# Nanobody mutants against a MoaD/ThiS family protein

The target is a MoaD/ThiS family protein from Alteromonadaceae.

Target sequence: MATVKFFASVREQLHTSEVAVSIHEMTGETSATVTELVTGMIKDDEKWQLLSAEHLLVAVNQTMSSRDTVIKDSDEIAFFPAVTGG

Starting nanobody, numbered sequentially along the chain: QVQLQESGGGLVQAGGSLRLSCAAAGRTDSLLSMGWFRQAPGKEREFVGTMNLGDGIAYYADSVKGRFIISRDNAKNTVYLQMNSLKPEDTAVYYCAADSDEFPLGGDSLYWGQGTQVTVSS

The two are predicted to dock like this:
């Protein structure tokens, strides 16, 4: 199972801080991109549409990453709002 | 109120190391995150890394991954930034940030230090 975490306004809007997702069950493959993960989550429940927003930042295993980053089960994927410093 | 006090900046040669400190004082029990941003001349302030104070897990910008390590001293309400294998492009003013949310990412944090200069010469 991959762990998907949500922080700050993302957590607040989703009313959830963390969910577990099986990459293998969702995609039929041992790995996927973050984009493919989000697409699969949205297919299961439309509430996840928020995660497709371009302004959201992503981290994979505690490193800020792109949505093209390849992930597998046991990985941690975190979503953060992008905010400007003013 | 929370006050942040940064220290440890300076001049260092490329390949060298520095350790920055950020001590938090005041009503620190409401803080959920502490982290680091930096701003080079003529550039926007950019995220370096942050630590969730609850679980101690840190997140890093890709540009510093594997070179910078955030740690803390719970007894002193202090967060450190260990900067290794420094490069001239790491030259910037480094700011400590703290927030009552788990993640101060985009420079919109509740509390900020005054900044400390790090200069990496080639």
């Amino acid at each position: 199972m991959a762990t998907v975490k949500f922080f700050a306004s993302v957590r607040e809007q989703l009313h959830t801080s963390e969910v577990a997702v099986s990459i293998h069950e969702m995609t039929g493959e041992t790995s996927a991109t973050v984009t493919e993960l989000v697409t699969g989550m949205i297919k299961d429940d439309e509430k996840w549409q928020l995660l497709s927003a371009e302004h959201l930042l992503v981290a994979v295993n505690q490193t800020m990453s792109s949505r093209d980053t390849v992930i597998k089960d046991s990985d941690e994927i975190a979503f953060f709002p992008a905010v400007t410093g003013g | 109120q929370v006050q942040l006090q940064e220290s440890g900046g300076g001049l260092v040669q490329a390949g060298g190391s520095l350790r920055l400190s950020c001590a938090a004082a005041g009503r620190t029990d409401s803080l959920l995150s502490m982290g680091w941003f930096r701003q080079a001349p003529g550039k926007e302030r950019e995220f370096v890394g942050t630590m969730n104070l609850g679980d101690g897990i840190a997140y890093y910008a890709d540009s510093v991954k594997g070179r910078f390590i955030i740690s803390r001293d719970n007894a002193k309400n202090t967060v450190y930034l260990q900067m290794n294998s420094l490069k001239p492009e790491d030259t910037a003013v480094y700011y400590c940030a703290a927030d009552s949310d788990e993640f101060p990412l985009g420079g919109d944090s509740l509390y900020w230090g005054q900044g400390t200069q790090v200069t990496v010469s080639s």

All structures and binding outcomes described here were computed, not measured.

1. Glu102Asp and Leu105Phe, both in CDR3, were predicted to impair binding. In the parent sequence, Glu102 lay against target Phe7 and formed a salt bridge with target Arg11, while Leu105 rested on target Phe80. The mutant had no reliable placement on the target. A shorter acid or a bulkier hydrophobe may have fitted less well, and neither was kept.

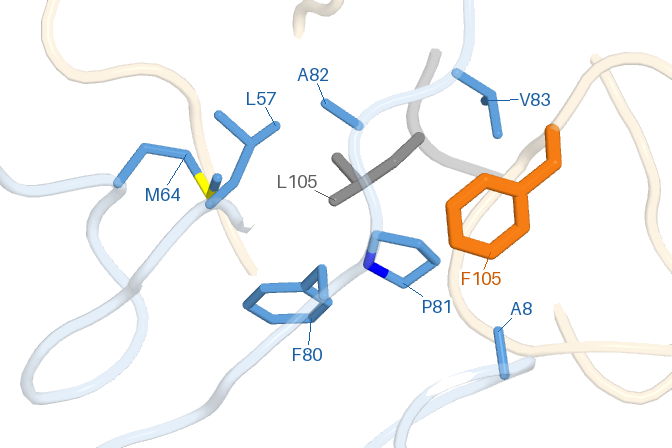
Leu105Phe overlaid on the parent pose near target Leu57, Met64 and Phe80, with the old side chain gray, the new one orange and target residues blue. The close-ups each come from a single predicted structure, whose polar contacts are dashed; a bond that most other predictions lack is treated as absent in the text.

2. With Phe103Tyr alone, computed binding went down. The CDR3 phenylalanine had nestled against target Phe7 and Phe80, whereas the tyrosine mutant could not be positioned with confidence. Since the two residues differ only by a hydroxyl, this aromatic patch probably had little tolerance for added length or polarity. Phe103 was retained.

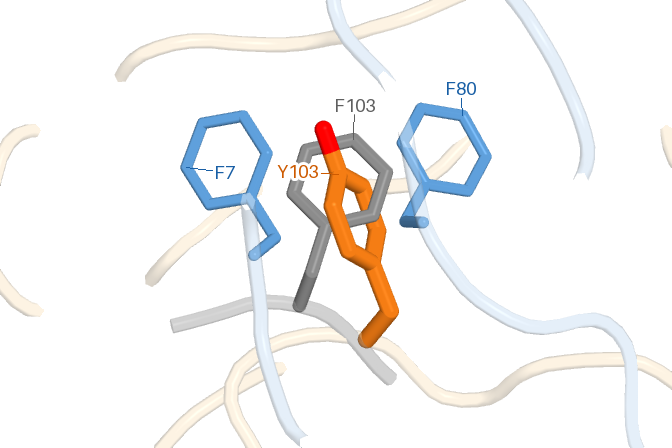
Phe103Tyr beside target Phe7 and Phe80.

3. The CDR3 mutant Phe103Ser, Gly106Glu and Asp108Gly was a poorer predicted binder and was discarded. Gly106 had only grazed target Val83 and Thr84, and Asp108 had no persistent partner. No dependable complex emerged. Losing the ring that met target Phe7 and Phe80 was a plausible cause, although the other mutations may have contributed.

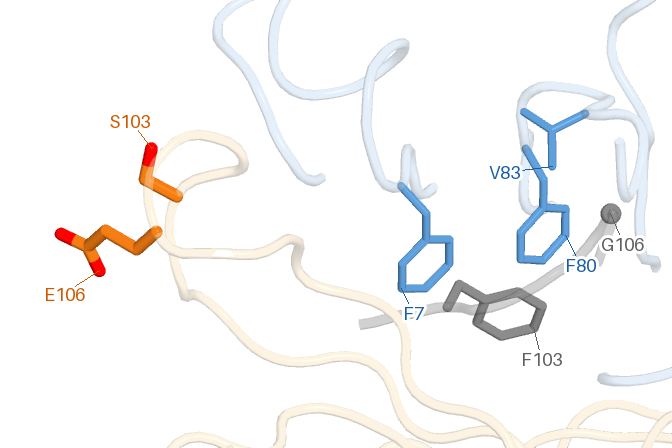
Gly106Glu and Phe103Ser overlaid on the parent pose, with target Phe7, Phe80 and Val83.

4. Ser100Lys and Gly106Thr in CDR3 were predicted to improve binding. Neither residue at position 100 engaged the target consistently. Thr106, however, leaned on target Ala82 and hydrogen-bonded to its backbone, where glycine had offered no side chain. Binder Tyr59 also gained contact with target Ala78, and Glu102 bonded to the backbone of target Ala8. These additions may have helped, and the mutant became the parent sequence.

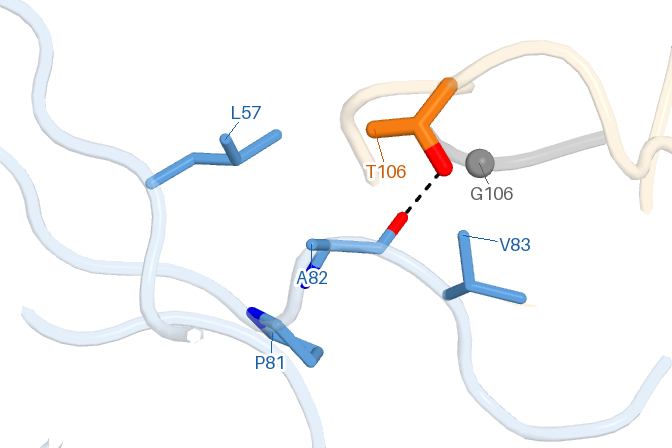
Gly106Thr among target Leu57, Pro81, Ala82 and Val83.

5. For Ile57Val, Ala58Pro and Tyr59Trp in CDR2, together with Phe103Trp, predicted affinity was much lower. Binder Ile57 and Ala58 had bordered target Gln62. Tyr59 had covered target Phe7, Ala59, Gln62 and Ala78 and hydrogen-bonded to Glu76, while Phe103 met target Phe7. The mutant's position was uncertain. Two enlarged rings might have crowded the interface, or proline might have distorted CDR2. The parent sequence stood.

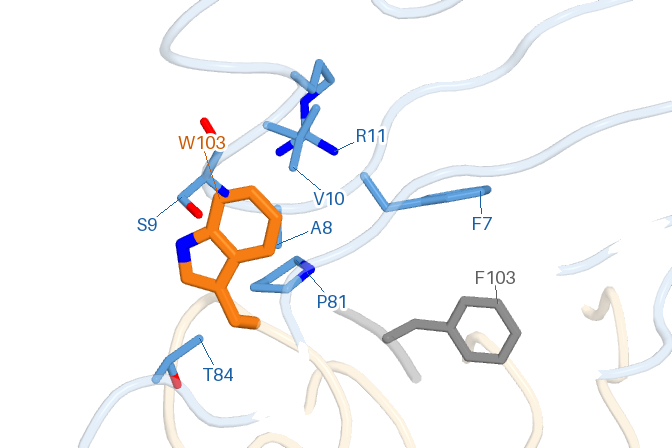
Phe103Trp overlaid on the parent pose near target Phe7, Ala8, Arg11 and Thr84.

6. The single CDR3 mutant Pro104Ile was predicted to bind more tightly and became the parent sequence. The contacts did not explain this: proline had rested on target Phe80, isoleucine had no lasting partner, and binder Ile57 lost its packing against target Gln62. Removing proline's backbone constraint may have let the loop settle more favorably.

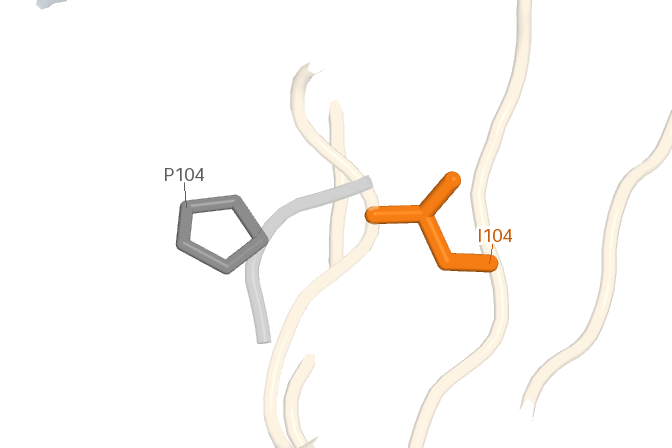
Pro104Ile, with the old binder overlaid on the new pose and no target residue near enough to be drawn.

7. Ile57His, Tyr59Phe and the CDR3 mutation Asp99Gly sent computed binding sharply down. His57 reached target Phe7, where isoleucine had only brushed Gln62, and Phe59 kept the tyrosine's packing while adding Phe7. Gly99 gave up a marginal contact with target Thr84. Elsewhere, binder Asp101 exchanged its hydrogen bond and packing at target Thr84 for contact with Val83, and Phe103 left target Phe80. Despite new contacts from Glu102 and Thr106, this rearrangement of CDR3 may have been costly. The mutations were dropped.

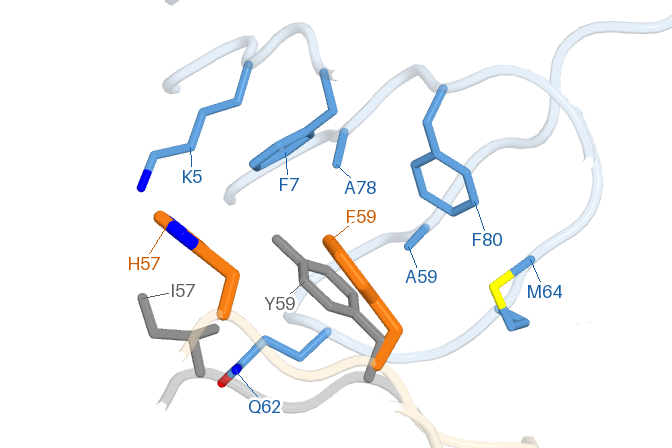
Tyr59Phe and Ile57His with target Phe7, Ala59, Gln62 and Phe80.

8. Ile57Leu, Tyr59Trp and Leu105His were predicted to impair binding severely and were not adopted. Binder Ile57 had been peripheral, but Tyr59 had lain across target Ala59, Gln62, Ala78 and Phe80, and Leu105 against target Leu57, Met64 and Phe80. No trustworthy arrangement was found. Polar histidine probably suited that greasy patch poorly, and tryptophan at 59 had now appeared in two unfavorable mutants.

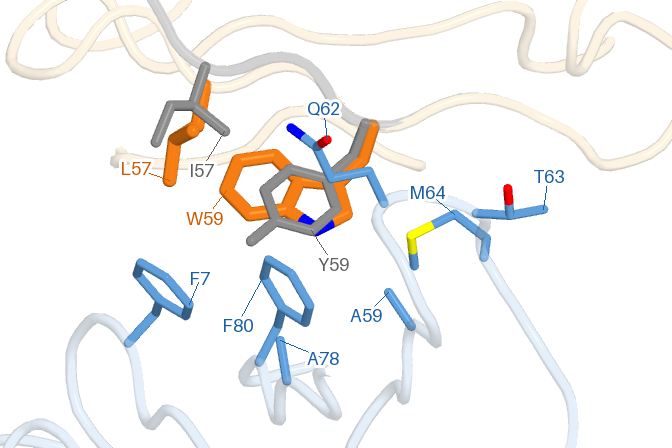
Tyr59Trp and Ile57Leu near target Phe7, Gln62, Met64 and Phe80.

9. Predicted affinity was higher with Ile57Thr, Ala58Thr, Asp101Gly and Ser109Ala, which all entered the parent sequence. Both threonines merely skimmed target Gln62, so the backbone hydrogen bond from position 58 was lost. Gly101 surrendered the aspartate's hydrogen bonds to target Thr84 and Gly85, and position 109 in CDR3 remained unengaged. The only gain, binder Tyr59 against target Met64, hardly accounted for the outcome, but the Asp101 bonds were evidently dispensable here.

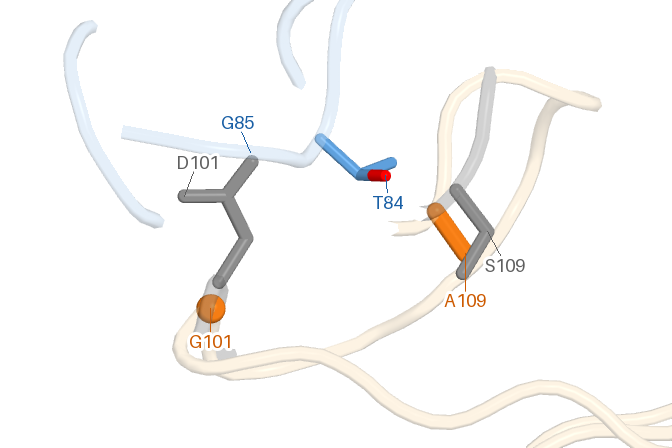
Asp101Gly and Ser109Ala, with target Thr84 and Gly85.

10. Tyr59Leu, Glu102Ser and Phe103Leu gave a far poorer predicted binder, which was set aside. Tyr59 had spanned a broad surface including target Phe7 and Phe80, and Phe103 had met the same two rings. Glu102 had bonded to target Arg11 and the Ala8 backbone. The mutant lacked a credible binding position, perhaps because two aromatic faces and a salt bridge were removed at once.

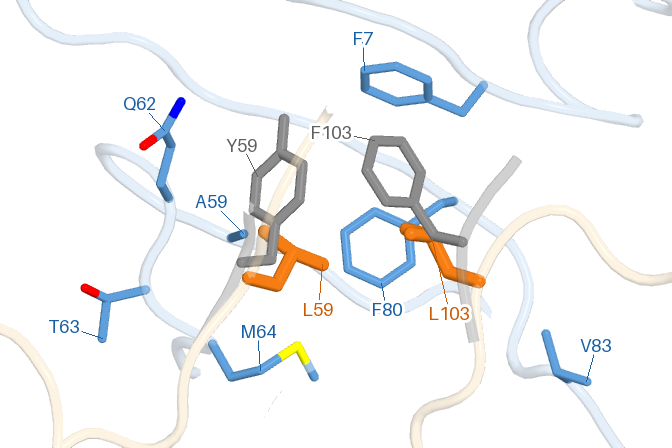
Tyr59Leu and Phe103Leu near target Phe7, Ala59, Gln62 and Phe80.

11. Phe103Arg by itself was predicted to bind much more weakly. Phenylalanine had packed between target Phe7 and Phe80 and made a backbone hydrogen bond to Thr84, but the arginine mutant could not be placed reliably. Although arginine can stack on aromatic rings, this site appeared to prefer an uncharged, nonpolar occupant. Phe103 stayed.

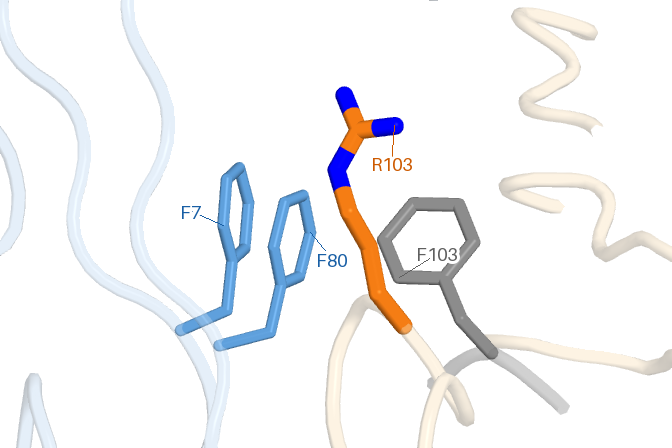
Phe103Arg beside target Phe7 and Phe80.

12. Computed binding fell steeply with Thr58Ser, Phe103Asp and Asp108Leu, and the parent sequence was kept. Thr58 had made only glancing contact with target Gln62, as had Asp108 with target Val83 to Gly85. The mutant's orientation was unresolved. A carboxylate against target Phe7 and Phe80 was the likeliest liability, in keeping with the earlier substitutions at 103.

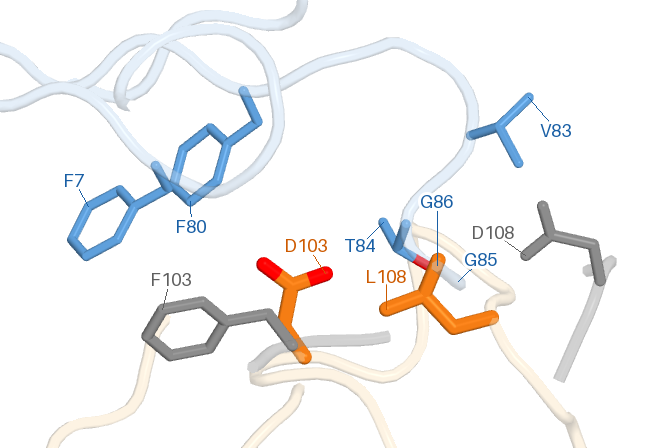
Asp108Leu and Phe103Asp overlaid on the parent pose, with target Phe7, Phe80, Val83 and Thr84.

13. Tyr59Leu, Gly101Arg, Ile104Val and Leu105Tyr were predicted to impair binding greatly and were rejected. Leu59 kept only target Gln62 and Phe80 from the tyrosine's wide footprint. Tyr105 bonded to the backbone of target Pro81 but lost Met64 and Thr84, and binder Phe103 came off target Phe80. Val104 made no stable contact. Arg101 packed against target Thr84 and Thr58 bonded to target Gln62, yet these gains apparently did not offset the lost hydrophobic packing.

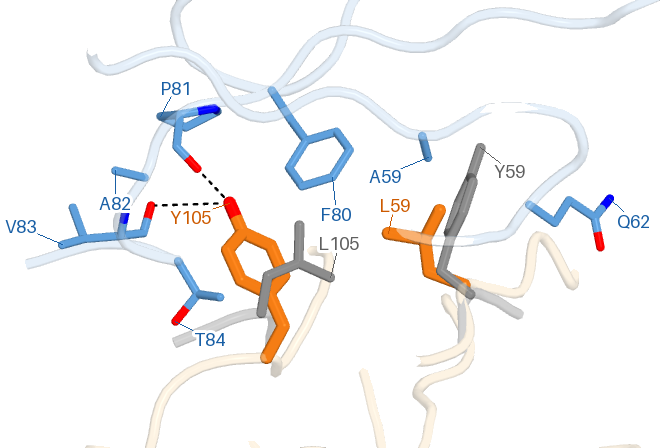
Tyr59Leu and Leu105Tyr with target Gln62, Phe80, Pro81 and Thr84.

14. The combination of Thr57Ile, Glu102Asp, Leu105Phe and Thr106Gly had much lower predicted affinity and was not carried forward. Asp102 preserved the salt bridge to target Arg11 but lost the bond to the Ala8 backbone. Phe105 still met target Leu57, Met64 and Phe80, though no longer Thr84. Binder positions 57 and 106 made only faint contacts before and after. As in mutant 1, the shorter acid and larger ring were suspects that could not be separated.

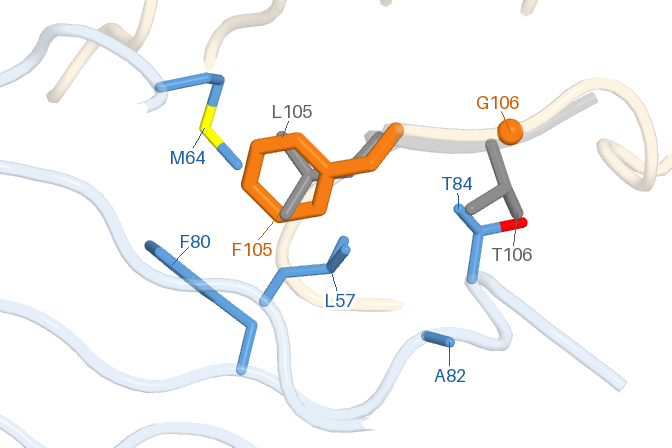
Leu105Phe and Thr106Gly near target Leu57, Met64, Phe80 and Thr84.

15. Glu102Gln with Phe103Leu was predicted to bind far more weakly, so both original residues remained. Neutral Gln102 reduced the salt bridge with target Arg11 to a hydrogen bond and lost the Ala8 backbone. Leu103 kept target Phe80 and the backbone bond to Thr84 but no longer reached Phe7. Similar size or hydrophobicity seemed insufficient to replace the charge and the ring together.

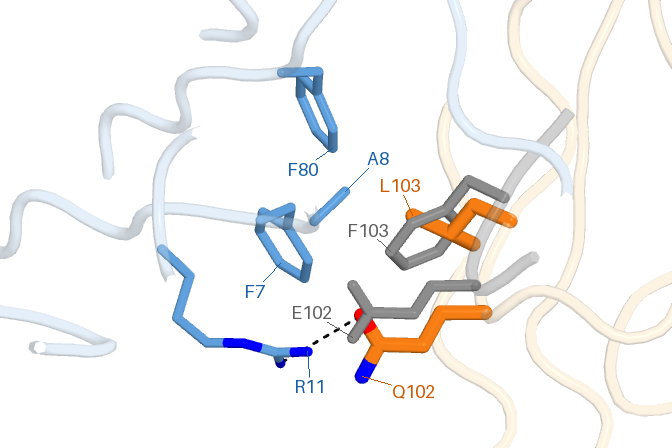
Phe103Leu and Glu102Gln with target Phe7, Ala8, Arg11 and Phe80.

16. Asp55Ser in CDR2 and Thr106Gly left computed binding about the same, and the parent sequence was unchanged. Position 55 had no regular partner in either form. Thr106 by now only grazed target Leu57, Ala82 and Thr84, and glycine grazed Val83. Threonine thus seemed inessential in this background, which suggested that its removal was not the main problem in mutant 14.

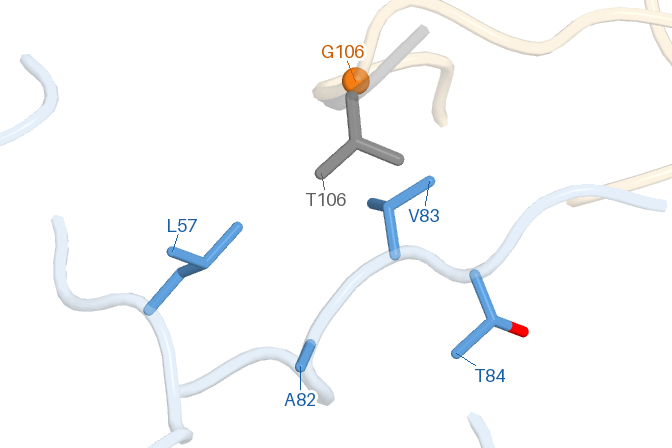
Thr106Gly near target Leu57, Ala82, Val83 and Thr84.

17. Thr58Val, Ile104Val and Leu105Ile produced a better predicted binder, which became the parent sequence. Val58 restored a backbone hydrogen bond to target Gln62, and Val104 stayed peripheral. Ile105 held target Leu57, Met64 and Phe80 while releasing Thr84. Binder Lys65 and Thr106 bonded to the backbones of target Asn61 and Ala82, respectively, and Asp99 packed against target Thr84, although Tyr59 lost target Met64. The small branched side chains may together have allowed a closer fit.

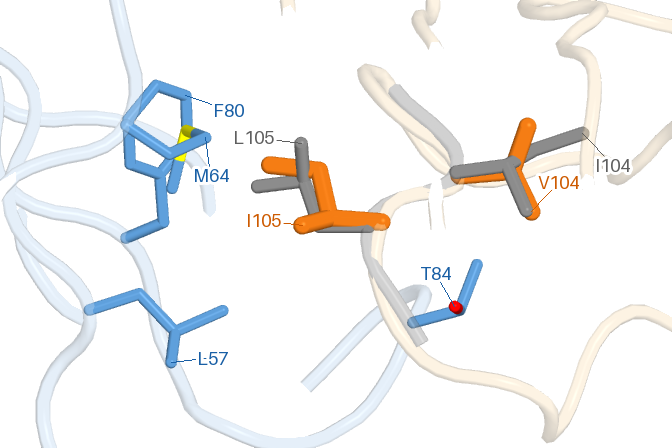
Leu105Ile and Ile104Val with target Leu57, Met64, Phe80 and Thr84.

18. Asp99Tyr alone was predicted to impair binding strongly and was discarded. Aspartate had rested against target Thr84, and the tyrosine mutant adopted no convincing position. Because glycine here had also belonged to an unfavorable mutant, aspartate may have supported the shape of CDR3 in a way that neither replacement could.

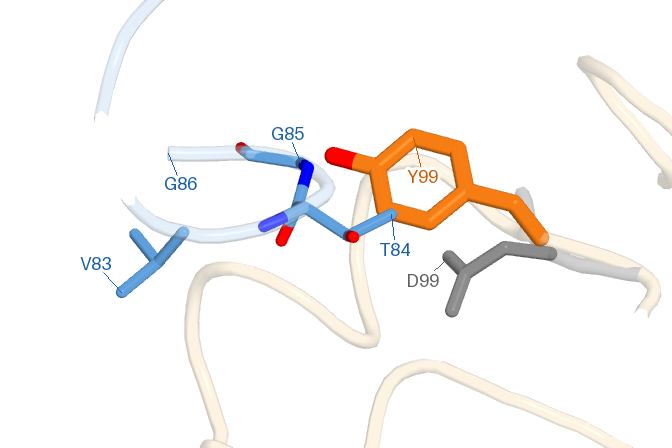
Asp99Tyr overlaid on the parent pose near target Val83, Thr84, Gly85 and Gly86.

Mutant 17 was the best overall, with a confidently modelled interface and much higher predicted affinity than the starting nanobody. It carried Ile57Thr, Ala58Val, Ser100Lys, Asp101Gly, Pro104Val, Leu105Ile, Gly106Thr and Ser109Ala.

Final sequence: QVQLQESGGGLVQAGGSLRLSCAAAGRTDSLLSMGWFRQAPGKEREFVGTMNLGDGTVYYADSVKGRFIISRDNAKNTVYLQMNSLKPEDTAVYYCAADKGEFVITGDALYWGQGTQVTVSS

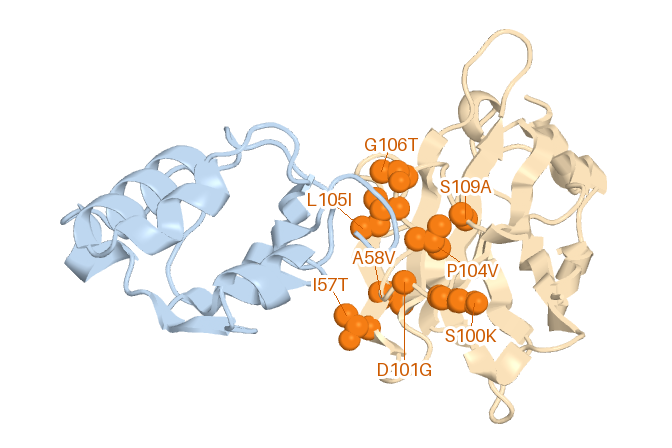
The final complex, with the target pale blue, the binder pale orange and side chains that differ from the start shown as orange spheres.

The predictions favored a binder that covered target Phe7 and Phe80 with Tyr59 and Phe103, and met target Leu57, Met64 and Phe80 with leucine or isoleucine at 105. They favored glutamate at 102, which reached both target Arg11 and the Ala8 backbone, and aspartate at 99 beside target Thr84. Around this core, binder Val58, Tyr60 and Lys65 hydrogen-bonded along target Asn61 to Met64, framework Phe47 lay against Met64, and Thr106 and Asp108 bonded to target Ala82 and Thr84. Binder positions 57, 58, 100, 101, 104, 106 and 109 accepted change.

The clearest things to avoid, on these predictions, were tyrosine or arginine at 103, tyrosine at 99 and a return to proline at 104, each tested singly. Other replacements at 103, any tried at 59 or 102, and rings at 105 also accompanied lower computed binding, but only in combination with other mutations.